The target is an AA1-like domain-containing protein from Didymosphaeriaceae: MHSQALLALAFSVLASASPTLQKRVSASITLFPDKNFGGAGYTIPFNIQGPTCVAATLPSSIDLKASSVRLSSHTGFNCRLVANRDCNIDHVNNATWFFNVDIPDLSTDDYMHMEDRVRSVTCTSV

The starting binder is a nanobody, numbered sequentially along its chain: QVQLQESGGGLVQAGGSLRLSCAASGSTISGLEAGWYRQAPGKQREFVAISFLQYTFYAGSVKGRFTISRDNAKNTVYLQMNSLEPEDTAVYYCNVVRNGRQYWGQGTQVTVSA

Here is the predicted structure of the unmutated complex.
Amino acid sequence: MHSQALLALAFSVLASASPTLQKRVSASITLFPDKNFGGAGYTIPFNIQGPTCVAATLPSSIDLKASSVRLSSHTGFNCRLVANRDCNIDHVNNATWFFNVDIPDLSTDDYMHMEDRVRSVTCTSV
Amino acid sequence: QVQLQESGGGLVQAGGSLRLSCAASGSTISGLEAGWYRQAPGKQREFVAISFLQYTFYAGSVKGRFTISRDNAKNTVYLQMNSLEPEDTAVYYCNVVRNGRQYWGQGTQVTVSA
């Protein structure tokens, strides 16, 4: 009993030094064709754990047309926008960083001038 | 407000190794996205590696040869470059993102001779 309890306590305490489990997050990101969340938005729902290409392609209504983006929540996940299909990053100008805010204007230097260039989206639980 | 200073570049023979350092001042980089990019003459600045939280990401051309790491106590980001090839010749820049703003170092030259 005591040595089993000590092993169980030591295992529980020492096992808690294992890598932190990533929470699964259910959320969405919405791409808008106009700045300031204008126009008909395209919503990408996802349920993910860790980095995931949540949209490898976009429909013609929003592919190469997004000017702003909104997140369903500002905690629990981050996303990045990619100028290539399949979430492929090749050059500095072809992806944003992982953001957790709404972006009313994708044309700025802070977002890599991604207006009208978005082709795919990666998000990750955090 | 974030100042970045790269170091560790130089001339190295093909097959060799270098370790680049990026010392940050003015703000902690703990929890921030940090990365390495490179630019060869006449080319666009290309992605090399990104560190964000426990996640790392690499360009396909360097995966398995390069390792990004950080030491938050020293407020420093590293790029370990192994099995260097002449095609790795470039100016290497570190980058940190804070509050939606990108900060860049001045770059360090890496030259890989055949």

All structures and binding effects here, however believable, are computed rather than measured.

## Mutant 1: E33Q

Binder Glu33, in CDR1, forms a salt bridge with target Arg80, packs against Trp97 and hydrogen-bonds to the Phe98 backbone. What does E33Q do?

It is predicted to diminish binding, and no reliable pose emerges. Neutral glutamine cannot form the salt bridge, which the starting pose may need.

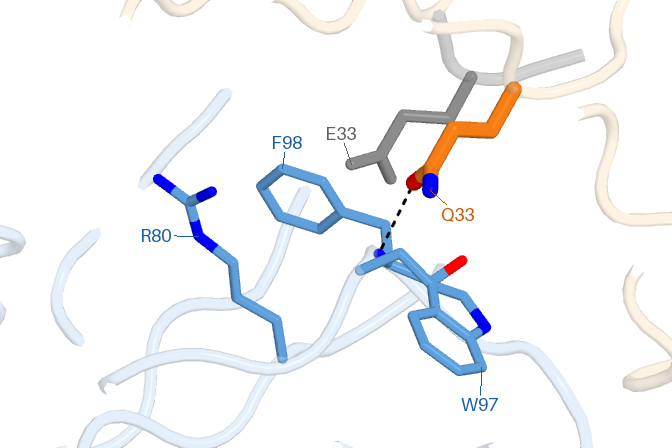
E33Q near target Arg80, Trp97 and Phe98, with the old side chain gray, the new one orange and target residues blue. The close-ups each come from a single predicted structure, whose polar contacts are dashed; the description keeps to bonds found in a majority of the models.

## Mutant 2: V97P

Binder Val97, in CDR3, rests against target Trp97. How does V97P compare with the baseline, still the starting design?

Predicted binding is essentially unchanged, so the mutation is not kept. Proline, also small and nonpolar, makes the same contact.

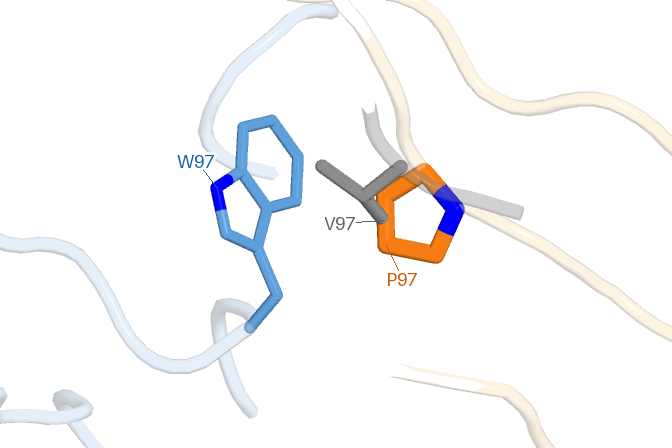
V97P beside target Trp97.

## Mutant 3: F52I

In CDR2, binder Phe52 lies against target Asn78 and Phe98. What follows from F52I?

The mutant is less likely to bind, by the model, and its placement is uncertain. Branched isoleucine probably cannot reproduce the ring's broad, flat contact.

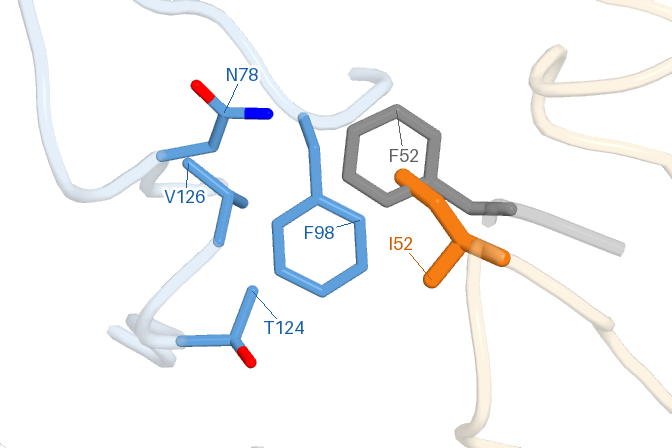
F52I near target Asn78, Phe98, Thr124 and Val126.

## Mutant 4: E33G

What happens when E33G removes the binder side chain that meets target Arg80, Trp97 and Phe98?

The mutation is predicted to destabilize the complex, leaving no dependable pose. Glycine offers neither charge nor side-chain packing, and may also loosen CDR1.

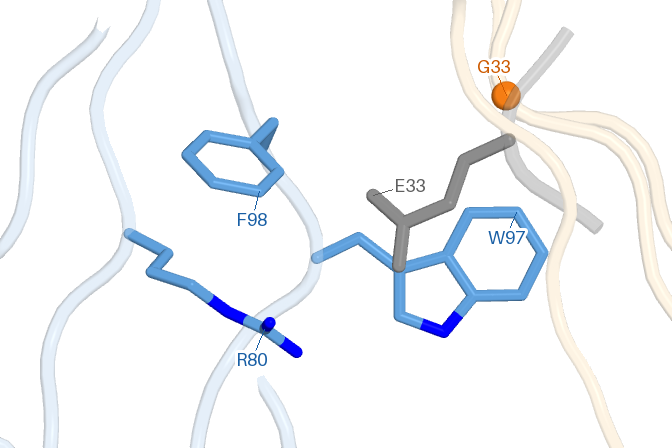
E33G near target Arg80, Trp97 and Phe98.

## Mutant 5: E33D/F57P

Binder Glu33 pairs with target Arg80, while Phe57, in CDR2, touches target Pro51 and Phe98. How does E33D/F57P fare?

Together the mutations are predicted to diminish binding, and the pose is unresolved. Aspartate keeps the charge with less reach, while proline removes an aromatic ring and constrains the backbone. Either or both could be responsible.

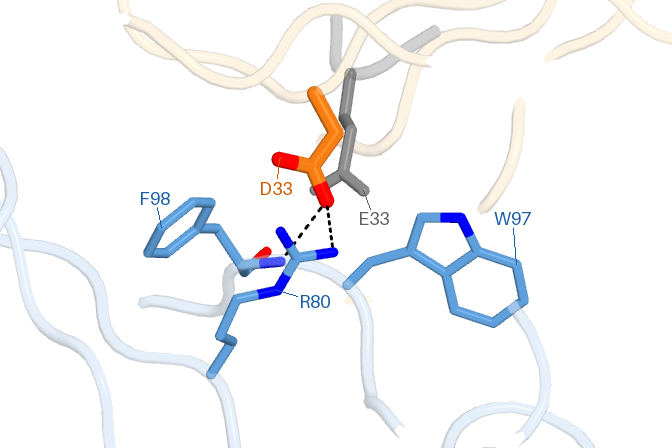
E33D near target Arg80, Trp97 and Phe98.

## Mutant 6: Y55S

Binder Tyr55, in CDR2, packs against target Pro51 and hydrogen-bonds to the Ser125 backbone. What is the effect of Y55S?

By the model, binding becomes less likely, with no convincing pose. Serine retains a hydroxyl but is probably too short to span these contacts.

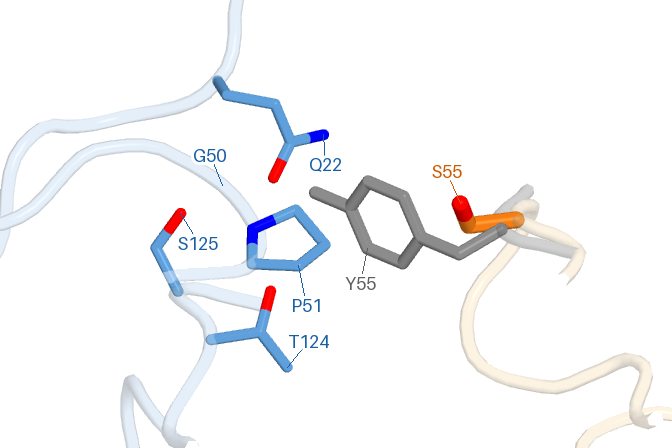
Y55S laid onto the baseline pose, near target Gly50, Pro51 and Ser125.

## Mutant 7: I50V

Binder Ile50, in CDR2, only grazes target Arg80. What does trimming one carbon with I50V do?

It is predicted to destabilize the complex, and the nanobody is no longer reliably placed. So faint a contact does not explain this, though isoleucine might support neighboring binder side chains.

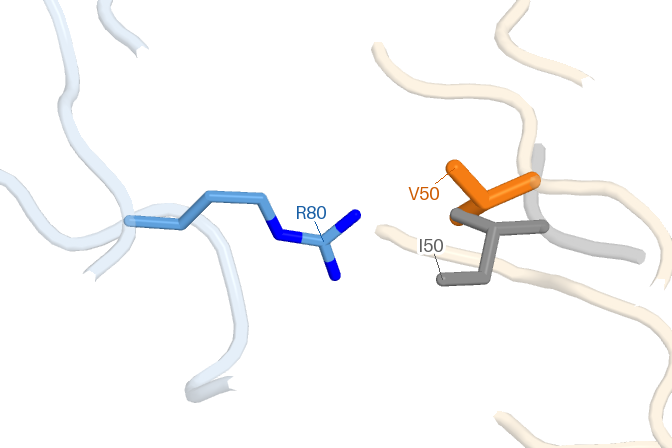
I50V beside target Arg80.

## Mutant 8: Y55K

How does Y55K, replacing the binder tyrosine that meets target Pro51 and Ser125, affect the complex?

This mutation is predicted to diminish binding and yields no trustworthy pose. Lysine has length but, like serine, lacks a ring, suggesting that aromatic packing on Pro51 matters.

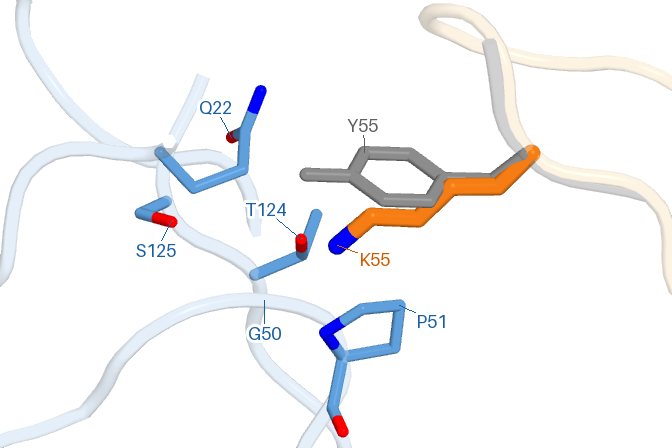
Y55K laid onto the baseline pose, near target Gly50, Pro51 and Ser125.

## Mutant 9: Q102P

In CDR3, binder Gln102 lies against target Trp97 and Met112. What comes of Q102P?

It is predicted to boost binding, and the mutant becomes the baseline. Pro102 keeps the Trp97 contact and touches Asp110 in place of Met112. Its ring may suit the tryptophan surface while stiffening CDR3.

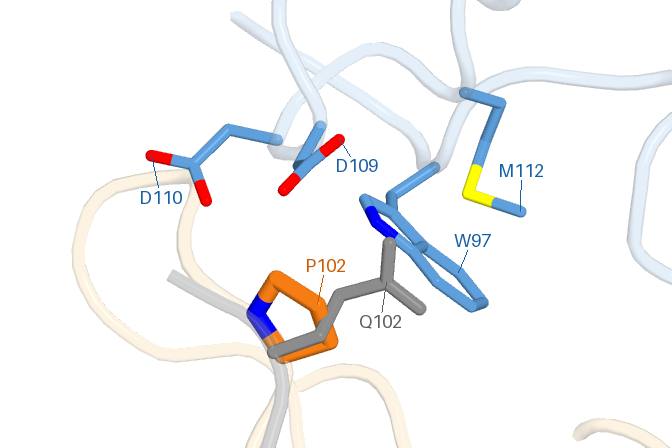
Q102P near target Trp97, Asp109, Asp110 and Met112.

## Mutant 10: Y58F

Binder Tyr58, in CDR2, has no lasting contact with the target. What does Y58F do?

The mutant is about as likely to bind, by the model, so the baseline stands. Phe58 also makes no consistent contact, suggesting the hydroxyl matters little in this pose.

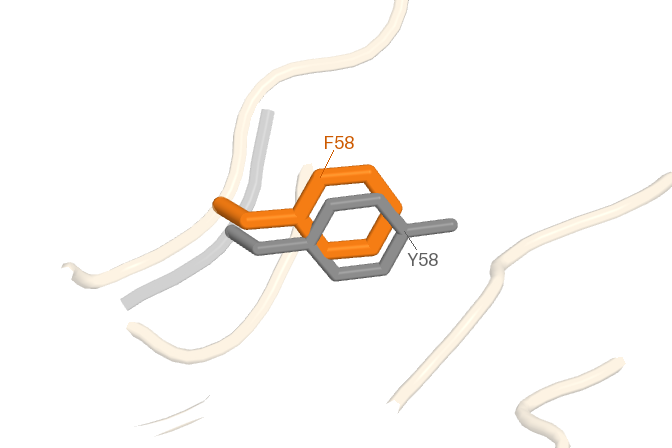
Y58F, with no target residue close enough to draw.

## Mutant 11: F52L

Binder Phe52 now contacts target Asn78, Phe98 and Thr124. How does F52L compare?

Leucine is predicted to destabilize the complex, and no clear pose is found. Taken with isoleucine, this suggests the site needs aromatic size and shape beyond mere hydrophobicity.

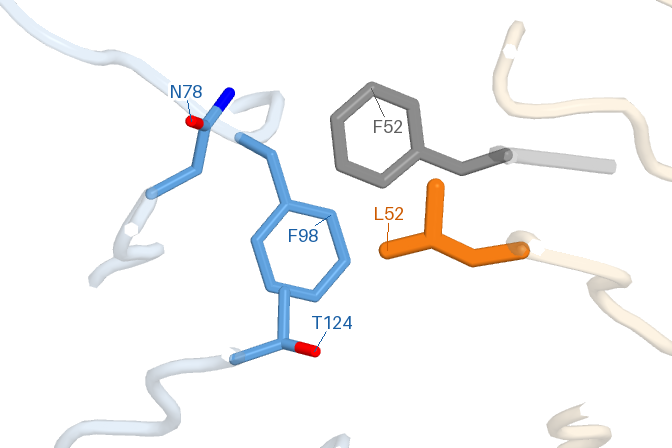
F52L near target Asn78, Phe98 and Thr124.

## Mutant 12: E33Q/Y58F

Binder Glu33 still engages target Arg80, Trp97 and Phe98, while Tyr58 makes no regular contact. What does E33Q/Y58F do on the Pro102 baseline?

The pair is predicted to boost binding, and both mutations are carried forward. The pose shifts: Gln33 gives up Arg80 and Trp97 but packs on Phe98 and retains the hydrogen bond to its backbone, while Phe58 brushes target Ile89.

In the binder's framework, Tyr37 moves from target Val92 to Met112, Arg45 trades its backbone hydrogen bond to Val92 for one to Asn94, and Gln44 meets His113. Binder Tyr55 loses contact with target Gly50.

The new arrangement seems to make the salt bridge dispensable. Neither mutation helped singly, but E33Q was tried alone only before Pro102 arrived, so the credit cannot be divided.

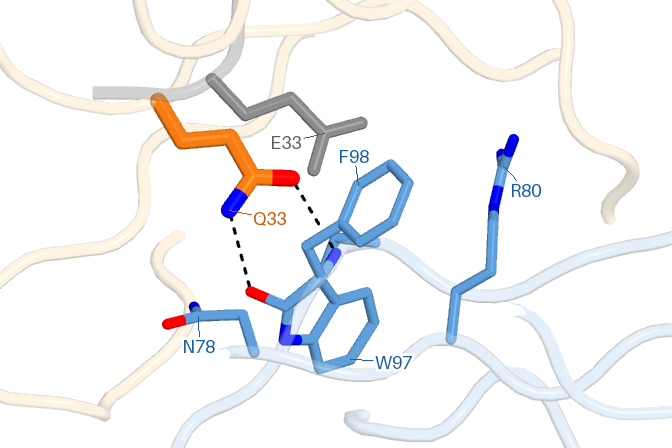
E33Q near target Asn78, Arg80, Trp97 and Phe98.

## Mutant 13: Q54S

Binder Gln54, in CDR2, makes glancing contact with target Gln22. What is the effect of Q54S?

The mutant is far less likely to bind, by the model, and lacks a credible pose. Serine may fall short of Gln22, but that light contact hardly accounts for so large a loss.

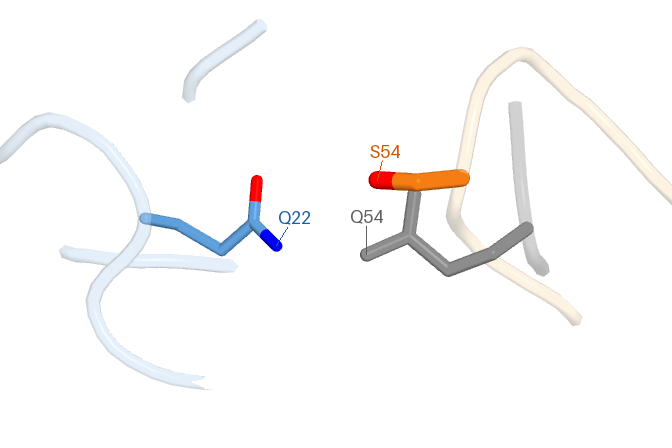
Q54S beside target Gln22.

## Mutant 14: P102A

Binder Pro102 sits against target Trp97 and Asp110. What happens with P102A?

The mutation is predicted to diminish binding sharply, leaving the pose in doubt. Alanine offers less surface and more backbone freedom, and either could matter.

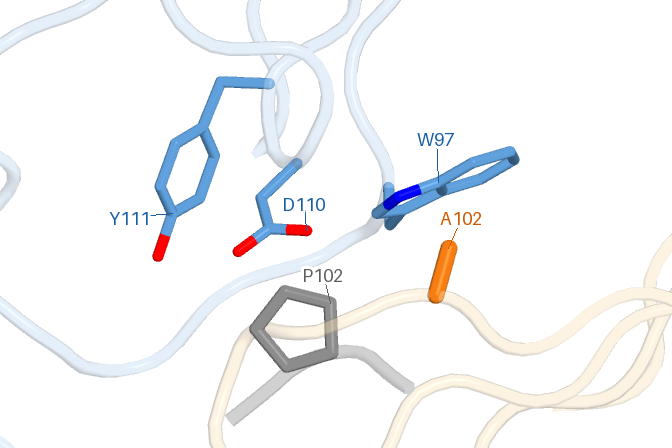
P102A near target Trp97, Asp110 and Tyr111.

## Mutant 15: P102L

How does P102L, a larger replacement for the binder proline touching target Trp97 and Asp110, perform?

Leucine is predicted to destabilize the complex severely, with no settled pose. Glutamine, alanine and leucine all trail proline, which points to its ring shape or backbone restraint rather than size.

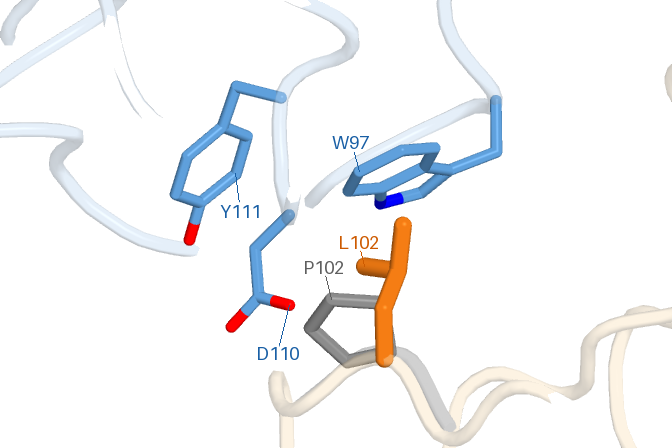
P102L laid onto the baseline pose, near target Trp97, Asp110 and Tyr111.

## Mutant 16: V97P

Binder Val97 still rests on target Trp97. What does V97P do now that the baseline carries E33Q/Y58F/Q102P?

This time it is predicted to stabilize the complex, and it joins the baseline. Pro97 touches the same tryptophan, so contacts alone do not explain the gain. A stiffer CDR3 may help only alongside Pro102 or in the shifted pose.

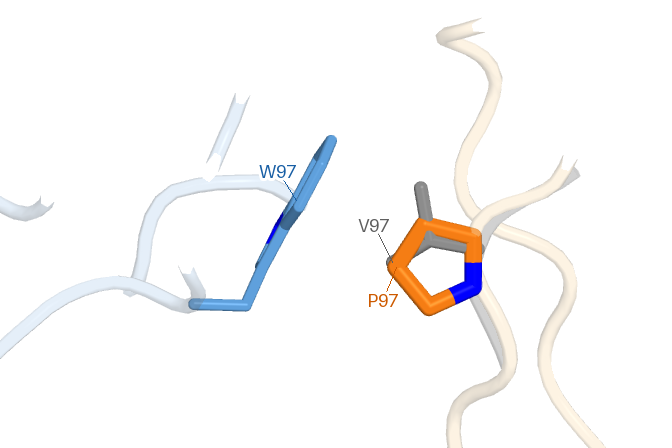
V97P beside target Trp97.

## Mutant 17: I50Y

Binder Ile50 now packs against target Trp97 and Phe98. What does I50Y do?

By the model, binding becomes much less likely, and no firm pose remains. Tyrosine may crowd the site. Smaller valine also lost ground in the earlier pose, hinting at a narrow size preference.

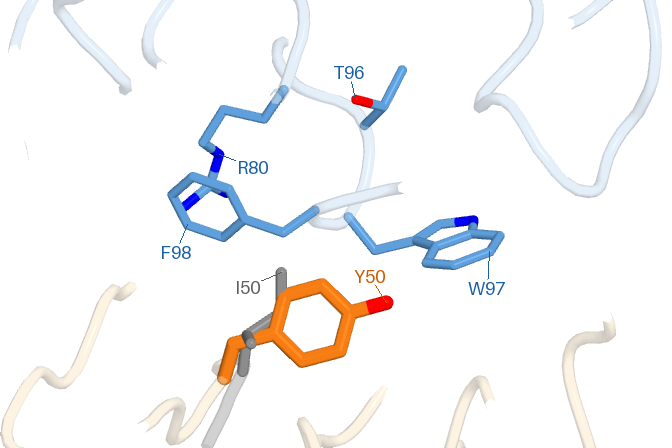
I50Y near target Arg80, Thr96, Trp97 and Phe98.

## The resulting design

The best design overall is mutant 16, carrying E33Q/Y58F/V97P/Q102P: QVQLQESGGGLVQAGGSLRLSCAASGSTISGLQAGWYRQAPGKQREFVAISFLQYTFFAGSVKGRFTISRDNAKNTVYLQMNSLEPEDTAVYYCNVPRNGRPYWGQGTQVTVSA

It is far more likely to bind than the starting nanobody, by the model, and its interface is predicted with confidence.

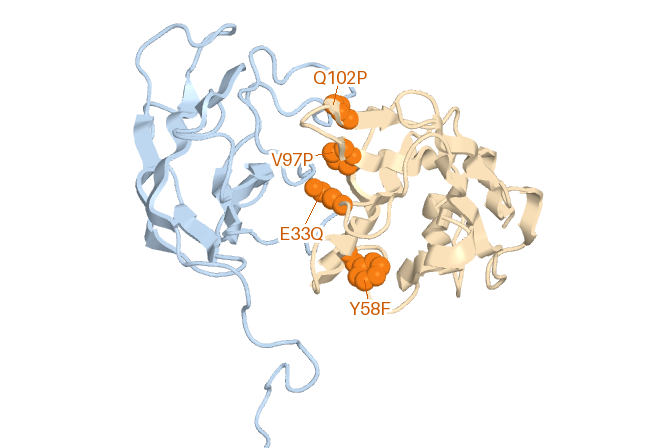
The whole final complex, with the target pale blue, the binder pale orange and side chains that differ from the start as orange spheres.

## What the target wants

The predictions favor a binder built around the target's loop residues Trp97 and Phe98. Against Trp97, they favor prolines at binder positions 97 and 102, with Ile50 touching both target rings. Binder position 33 should hydrogen-bond to the Phe98 backbone: glutamate suits the starting pose, where it also pairs with Arg80, and glutamine serves in the shifted pose with Phe58 and Pro102.

In CDR2, the model prefers aromatics: Phe52 against target Asn78, Phe98, Thr124 and Val126, and Tyr55 against Pro51. Binder Phe57 bridges Pro51 and Phe98, though it was never changed alone. Position 54 favors glutamine, which hydrogen-bonds to target Gln22 in the final design. The unmutated framework adds contacts with target Ile89, Asn94, Asp110 and Met112.

The predictions argue against non-aromatic replacements at binder positions 52 and 55, resizing Ile50, shortening Gln54 and giving up Pro102. They also favor retesting mutations after the pose shifts, since an earlier result may no longer hold.